Side-chain swaps in a minibinder against a death-on-curing family toxin

How does a small helical protein cover a surface that mixes oily side chains with charged and polar ones? That is the problem posed by this largely helical site on a type II toxin-antitoxin system death-on-curing family toxin from Actinomycetota. Burying nonpolar surface is generally favorable, but polar groups stripped of water need new partners.

Target sequence: MIYLTRTELLHVAARVLGDEVQVRDHGLLHAASARPQATFGGIDAYPTLAEKAAALLHSLARNHALVDGNKRLALGATIAFLGLNGSRLALSNDEAYELVMRVAAGETNDITQIAGLIASGSQPW

Starting binder, 64 residues: MSREEKYRRLKEGTYKAIIDWFEARIRVSRRDDGPGDAARIRHAQRIVAHAKEALAEVLAEALQ

Structure prediction before any mutation:
Amino acid sequence: MIYLTRTELLHVAARVLGDEVQVRDHGLLHAASARPQATFGGIDAYPTLAEKAAALLHSLARNHALVDGNKRLALGATIAFLGLNGSRLALSNDEAYELVMRVAAGETNDITQIAGLIASGSQPW
Amino acid sequence: MSREEKYRRLKEGTYKAIIDWFEARIRVSRRDDGPGDAARIRHAQRIVAHAKEALAEVLAEALQ
């Protein structure tokens, strides 16, 4: 499993948002980068690739680590994380937009539900 | 900028980032020549090939 560091999340942000990347809270960016590797009692909190991607998406869409562009970073980081681990997010642009908007608005908070949407919208590379 | 164009640029940037990272890993692995590096290099090369295909699809959409 290949994980994105805080520095790699900033690289995604730069590629996705251009030169206007402004980090509001570097600690929140680090926390989002660490979330897919979280454990509880030595047990992986997010055991599948899709659950890890969902945890990453949820953190970035909701924690406001950037001044602007958090939803775009959340989607871009999710695509990058899946791709680094051999999976392609095949959602249409409208489907991807709707997923990120629901998560950001708090309409979808269940990581298992988010992972289900990611898994059903993904295919092996 | 339309929503469609915004998400197309997002995909373009993301696939470029994947290519950047794995090409750098291939370079480092070839220099180090360690055990198991052949399998890691083949895996990285496969991911780069897929990301380049995905990037080409996104760029082709931009020309329509």
């Amino acid at each position: 499993m290949i994980y994105l560091t805080r520095t790699e999340l900033l690289h995604v942000a730069a590629r996705v948002l251009g030169d206007e990347v402004q980090v509001r809270d570097h600690g929140l960016l680090h926390a989002a980068s660490a979330r897919p590797q979280a454990t509880f009692g030595g047990i992986d909190a997010y055991p599948t690739l899709a659950e890890k991607a969902a945890a990453l998406l949820h953190s970035l869409a909701r924690n406001h680590a950037l001044v602007d562009g958090n939803k775009r970073l959340a989607l871009g980081a999710t695509i990058a994380f899946l791709g680094l681990n051999g999976s392609r997010l095949a959602l249409s642009n409208d489907e991807a937009y709707e997923l990120v908007m629901r998560v950001a608005a708090g309409e979808t908070n269940d990581i298992t539900q988010i992972a289900g949407l990611i898994a059903s919208g993904s295919q092996p590379w | 900028m339309s929503r469609e164009e915004k998400y197309r640029r997002l995909k373009e940037g993301t696939y470029k980032a994947i290519i950047d990272w794995f090409e750098a890993r291939i370079r480092v692995s070839r220099r180090d020549d360690g055990p198991g590096d052949a399998a890691r290099i083949r895996h990285a090369q496969r991911i780069v090939a897929h990301a380049k295909e995905a990037l080409a699809e996104v760029l082709a959409e931009a020309l329509q």

All structures and binding outcomes here are predicted, not measured. Each mutant is compared with the parent sequence, meaning the best design so far, and every swap is in the binder's first helix.

1. Q: Binder Tyr7 rests against target Leu75, Asn93 and Tyr97. For binding, is tyrosine 7 to tryptophan an upgrade or a downgrade? A: Neither; the prediction is a sideways move, and the parent sequence stays. Tryptophan keeps the Leu75 and Tyr97 contacts but loses Asn93, suggesting that either aromatic ring can cover this patch.

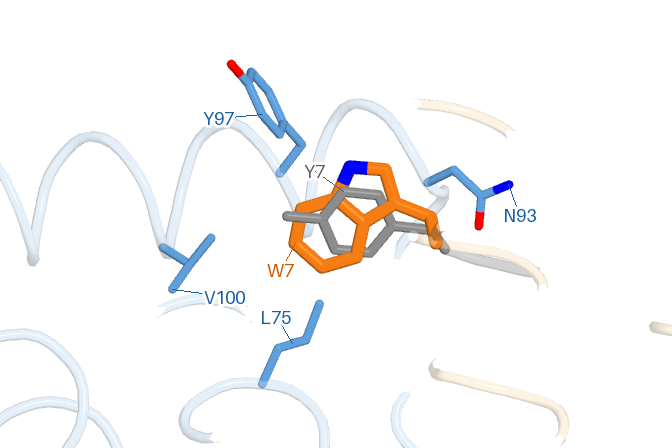
Tyrosine 7 to tryptophan, with the old side chain in gray, the new one in orange, and target Leu75, Asn93 and Tyr97 in blue. In every panel, a dashed line is a polar contact in that particular model; the description keeps to bonds found in a majority of the models.

2. Q: Binder Tyr15 touches target Ile79 and Trp125. Where does tyrosine 15 to valine land relative to the parent sequence? A: Below it in predicted binding. The mutant has no reliable bound model, but valine is plausibly too short to cover the surface that the ring does.

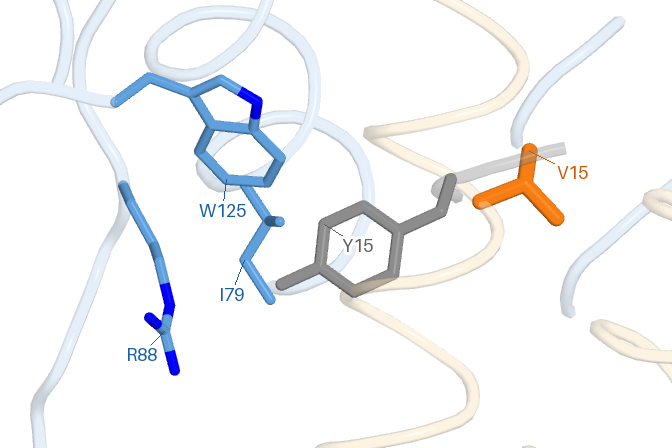
Tyrosine 15 to valine, near target Ile79, Arg88 and Trp125.

3. Q: Binder Lys11 forms a hydrogen bond with target Asn93. With lysine 11 to asparagine, does the binder become less sticky? A: Yes, it is predicted to be less sticky, and its placement becomes uncertain. Asparagine can also form hydrogen bonds, so lysine's reach or charge may be what is missed.

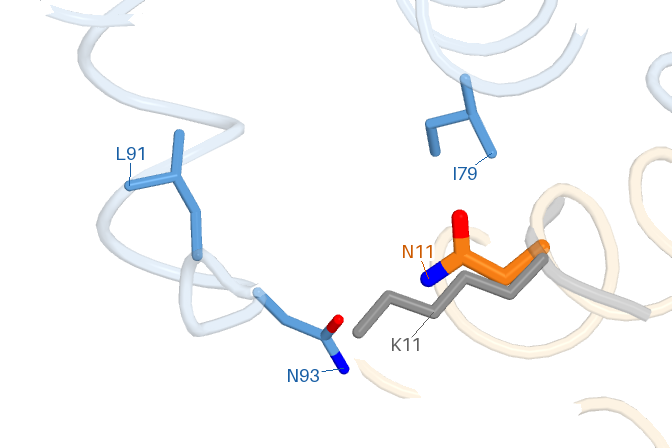
Lysine 11 to asparagine, overlaid on the parent's pose, with target Ile79, Leu91 and Asn93.

4. Q: Binder Asp20 makes a salt bridge with target Arg15. Is aspartate 20 to alanine an upgrade or a downgrade? A: Neither, as modelled, so aspartate stays. Alanine only grazes Arg15. The lost bridge seems to contribute little, perhaps because water competes for both charges.

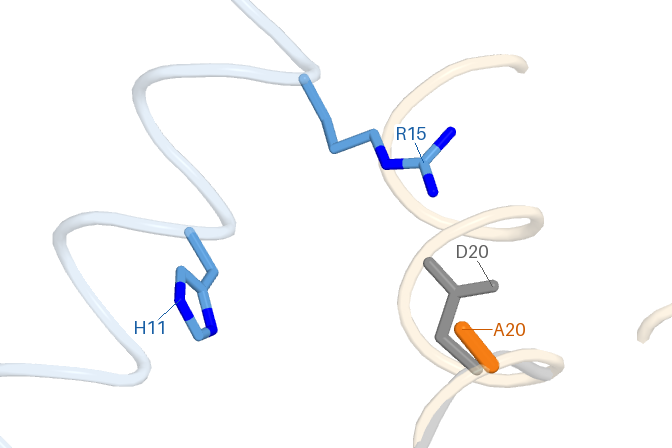
Aspartate 20 to alanine, beside target His11 and Arg15.

5. Q: Binder Phe22 lies against target Ile2 and Leu84. Where does phenylalanine 22 to tyrosine land? A: On par in predicted binding, and it is not kept. Tyrosine holds Leu84 but loses Ile2, while target His11 gains a contact with binder Asp20 and a hydrogen bond with binder Trp21. These changes may offset one another.

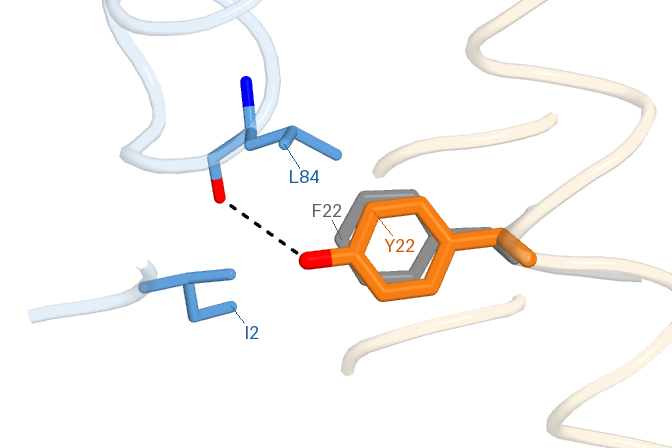
Phenylalanine 22 to tyrosine, with target Ile2 and Leu84.

6. Q: Does swapping lysine 11 to threonine, which replaces the side chain bonded to target Asn93, make the binder less sticky? A: Yes, according to the prediction, which settles on no dependable complex. Like asparagine, threonine is shorter than lysine and uncharged, and its branching near the backbone may also suit the helix poorly.

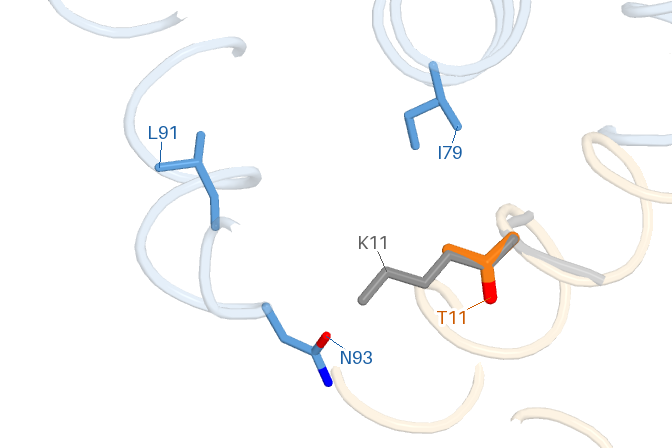
Lysine 11 to threonine, near target Ile79, Leu91 and Asn93.

7. Q: Binder Leu10 sits among target Val16, Arg72, Leu75 and Gly76. Is leucine 10 to phenylalanine an upgrade or a downgrade? A: A predicted downgrade. There is no trustworthy bound arrangement to inspect, but a larger, rigid ring may crowd a space that leucine fits.

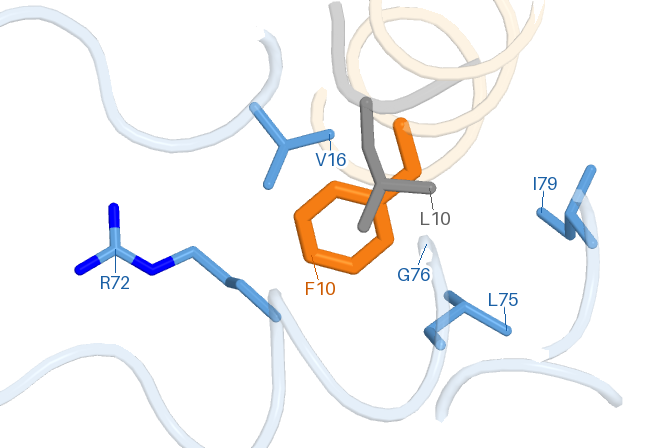
Leucine 10 to phenylalanine, among target Val16, Arg72, Leu75 and Gly76.

8. Q: Tyrosine 15 to alanine removes the ring that meets target Ile79 and Trp125. Where does this mutant land? A: Below the parent sequence in computed binding, with its position on the target unresolved. Together with valine, this suggests that a small nonpolar group cannot stand in for the ring.

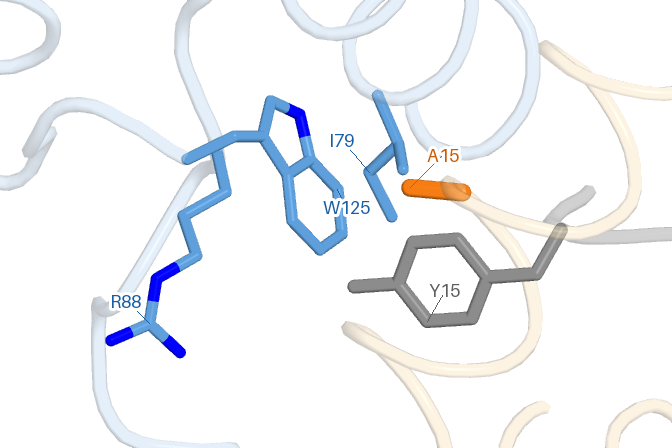
Tyrosine 15 to alanine, with target Ile79, Arg88 and Trp125.

9. Q: Binder Lys6 leans on target Arg72. With lysine 6 to tryptophan, does the binder become less sticky? A: No, it is predicted to be far stickier, and this mutant becomes the parent sequence. Tryptophan keeps Arg72 and also reaches target Leu75 and Tyr97. Binder Arg3 gains a salt bridge to target Glu98, and target His11 gains a contact with binder Asp20 and a hydrogen bond with binder Trp21. Binder Glu4 loses its hydrogen bond to target Asn93, and binder Phe22 leaves target Ile2. The broad ring probably helps by burying more surface while removing a positive charge beside an arginine.

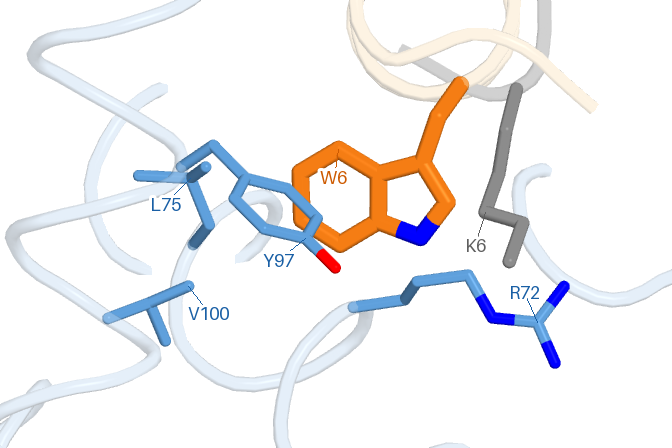
Lysine 6 to tryptophan, near target Arg72, Leu75 and Tyr97.

10. Q: Binder Val28 has no lasting contact with the target. Is valine 28 to alanine an upgrade or a downgrade? A: Neither; predicted binding is about the same, and valine stays. Alanine does not engage the target either, which likely explains the indifference.

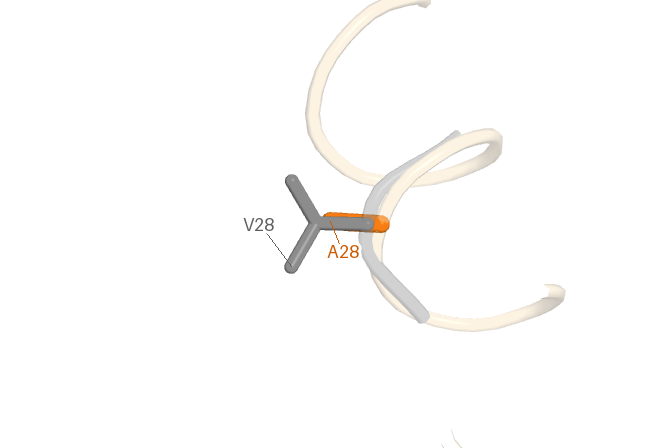
Valine 28 to alanine, with no target residue near enough to draw.

11. Q: In the current parent sequence, Lys11 only brushes target Ile79 and Asn93. Where does lysine 11 to phenylalanine land? A: Below the parent, as modelled. The ring settles against Ile79, but binder Tyr7 trades target Leu75 and Ile79 for Tyr97 and a hydrogen bond to Asp94. Binder Arg3 also loses its bridge to target Glu98. With asparagine and threonine also faring worse, a long, flexible, charged side chain may fit best here, even when its direct contact is light.

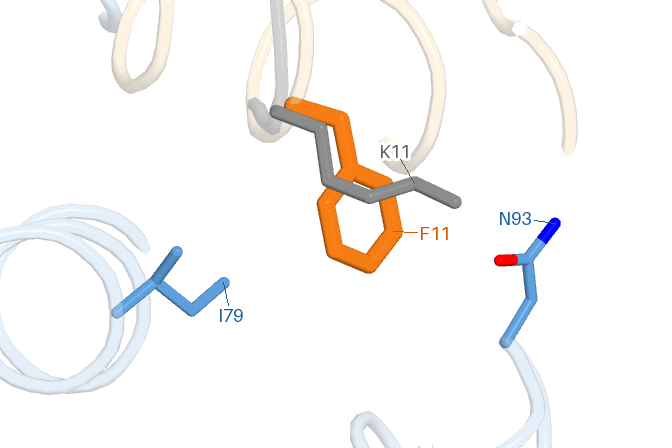
Lysine 11 to phenylalanine, beside target Ile79 and Asn93.

12. Q: Binder Arg3 forms salt bridges with target Asp94 and Glu98 and lies against target Tyr97. Does arginine 3 to tyrosine make the binder less sticky? A: Yes, weaker binding is expected. Tyrosine touches target Asn93 and Tyr97 but makes neither bridge, so this acidic patch appears to prefer a positive partner.

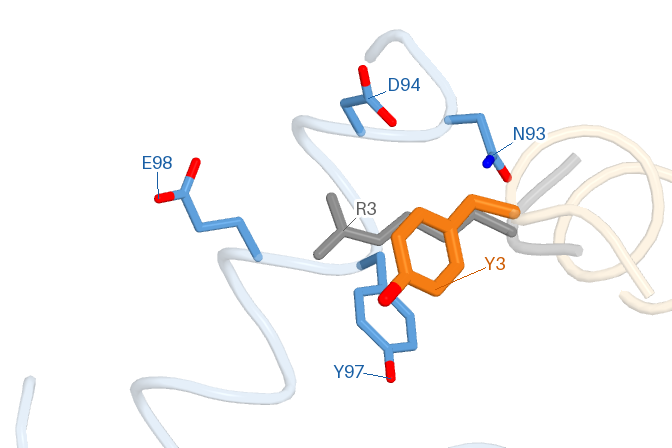
Arginine 3 to tyrosine, with target Asn93, Asp94, Tyr97 and Glu98.

13. Q: Binder Glu4 touches target Asn93. Is glutamate 4 to arginine an upgrade or a downgrade? A: A predicted upgrade, and Arg4 joins Trp6 in the parent sequence. Arginine touches the same target residue, so the contacts do not explain the gain. One possibility is that reversing the charge suits the acidic stretch around target Asp94 and Glu98.

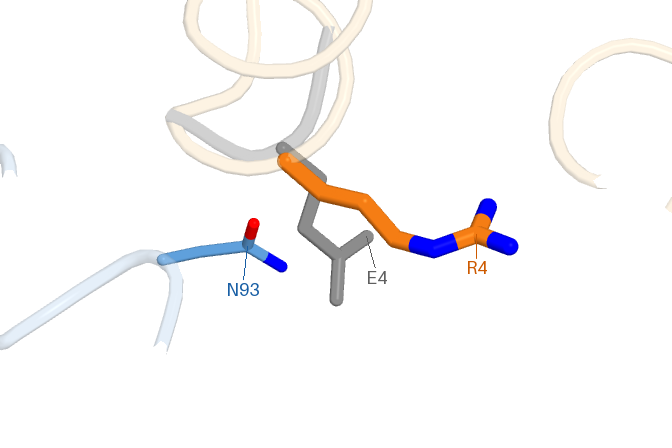
Glutamate 4 to arginine, beside target Asn93.

14. Q: Binder Trp6 spans target Arg72, Leu75 and Tyr97. Where does tryptophan 6 to valine land? A: Far below the parent sequence in predicted binding. Valine retains only a glancing contact with Arg72. Binder Arg3, Tyr7 and Thr14 also lose their links to target Glu98, Ile79 and Gly76, respectively. Since valine is uncharged too, tryptophan's advantage over lysine probably owes much to its size and shape, beyond the removal of charge.

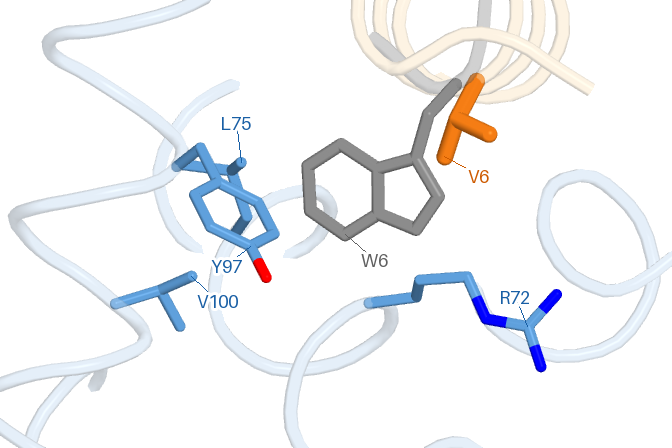
Tryptophan 6 to valine, near target Arg72, Leu75 and Tyr97.

15. Q: Binder Tyr7 now contacts target Leu75, Ile79, Asn93 and Ala96. With tyrosine 7 to glutamate, does the binder become less sticky? A: Yes, far less sticky in the prediction. Glutamate keeps only Asn93. Binder Arg3, Arg4 and Thr14 lose their links to target Glu98, Asn93 and Gly76, respectively, although binder Phe22 regains target Ile2. This mostly nonpolar patch, which tolerates tryptophan in the starting design, seems a poor home for a carboxylate.

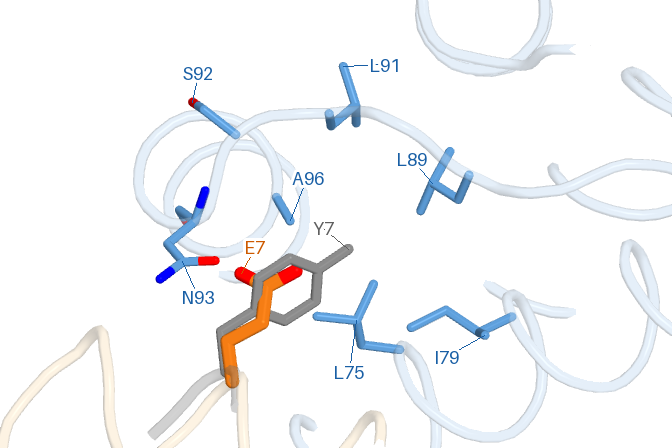
Tyrosine 7 to glutamate, among target Leu75, Ile79, Asn93 and Ala96.

16. Q: Binder Trp21 touches target Leu4, Glu8, His11, Val12, Ala80 and Leu84, with a hydrogen bond to His11. Is tryptophan 21 to isoleucine an upgrade or a downgrade? A: An upgrade in computed binding, and the swap is kept. Isoleucine retains only Glu8 and Leu84. However, binder Ile18 gains target Trp125, binder Phe22 regains target Ile2, and binder Arg25 forms a hydrogen bond to the backbone of target Tyr3, while binder Tyr15 loses target Ile79. The smaller side chain may let its neighbors sit better, outweighing its own lost contacts.

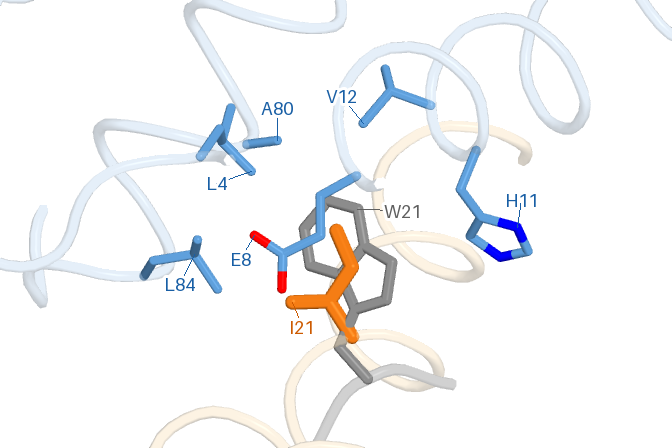
Tryptophan 21 to isoleucine, with target Leu4, Glu8, His11, Val12, Ala80 and Leu84.

The best design overall combines lysine 6 to tryptophan, glutamate 4 to arginine and tryptophan 21 to isoleucine. It is predicted to bind far better than the start, with a confidently modelled interface.

Final binder: MSRREWYRRLKEGTYKAIIDIFEARIRVSRRDDGPGDAARIRHAQRIVAHAKEALAEVLAEALQ

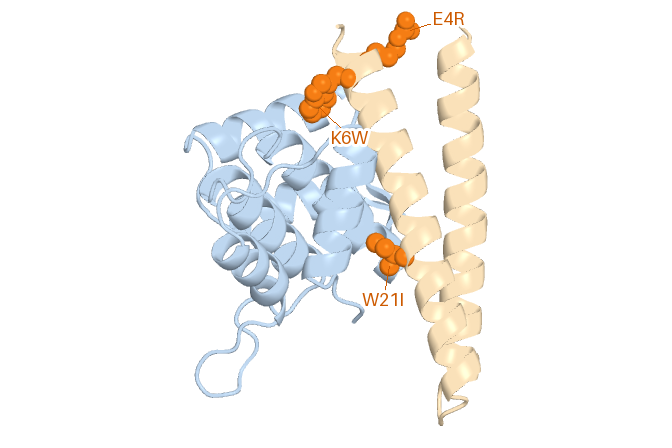
The final complex, with the target in pale blue, the binder in pale orange, and side chains that differ from the start as orange spheres.

What does this target want from a binder? The predictions favor a helix that covers the region around target Leu75 with a broad tryptophan at binder position 6, an aromatic ring at 7 and leucine at 10. They also favor tyrosine at 15 against target Trp125, which the binder's second helix meets through Ile47, His50 and Ala51, though those three are untested. Toward target Asn93, Asp94 and Glu98, they prefer long, positive side chains: arginine at binder positions 3 and 4, and lysine at 11. At position 21, isoleucine is favored over tryptophan despite touching less of the target, while positions 20, 22 and 28 tolerate the swaps tried.

The predictions argue most strongly against a small side chain like valine at binder position 6 or an acidic one at 7. They also disfavor enlarging Leu10 to phenylalanine, shrinking Tyr15, and replacing Arg3 or Lys11 with the neutral residues tried.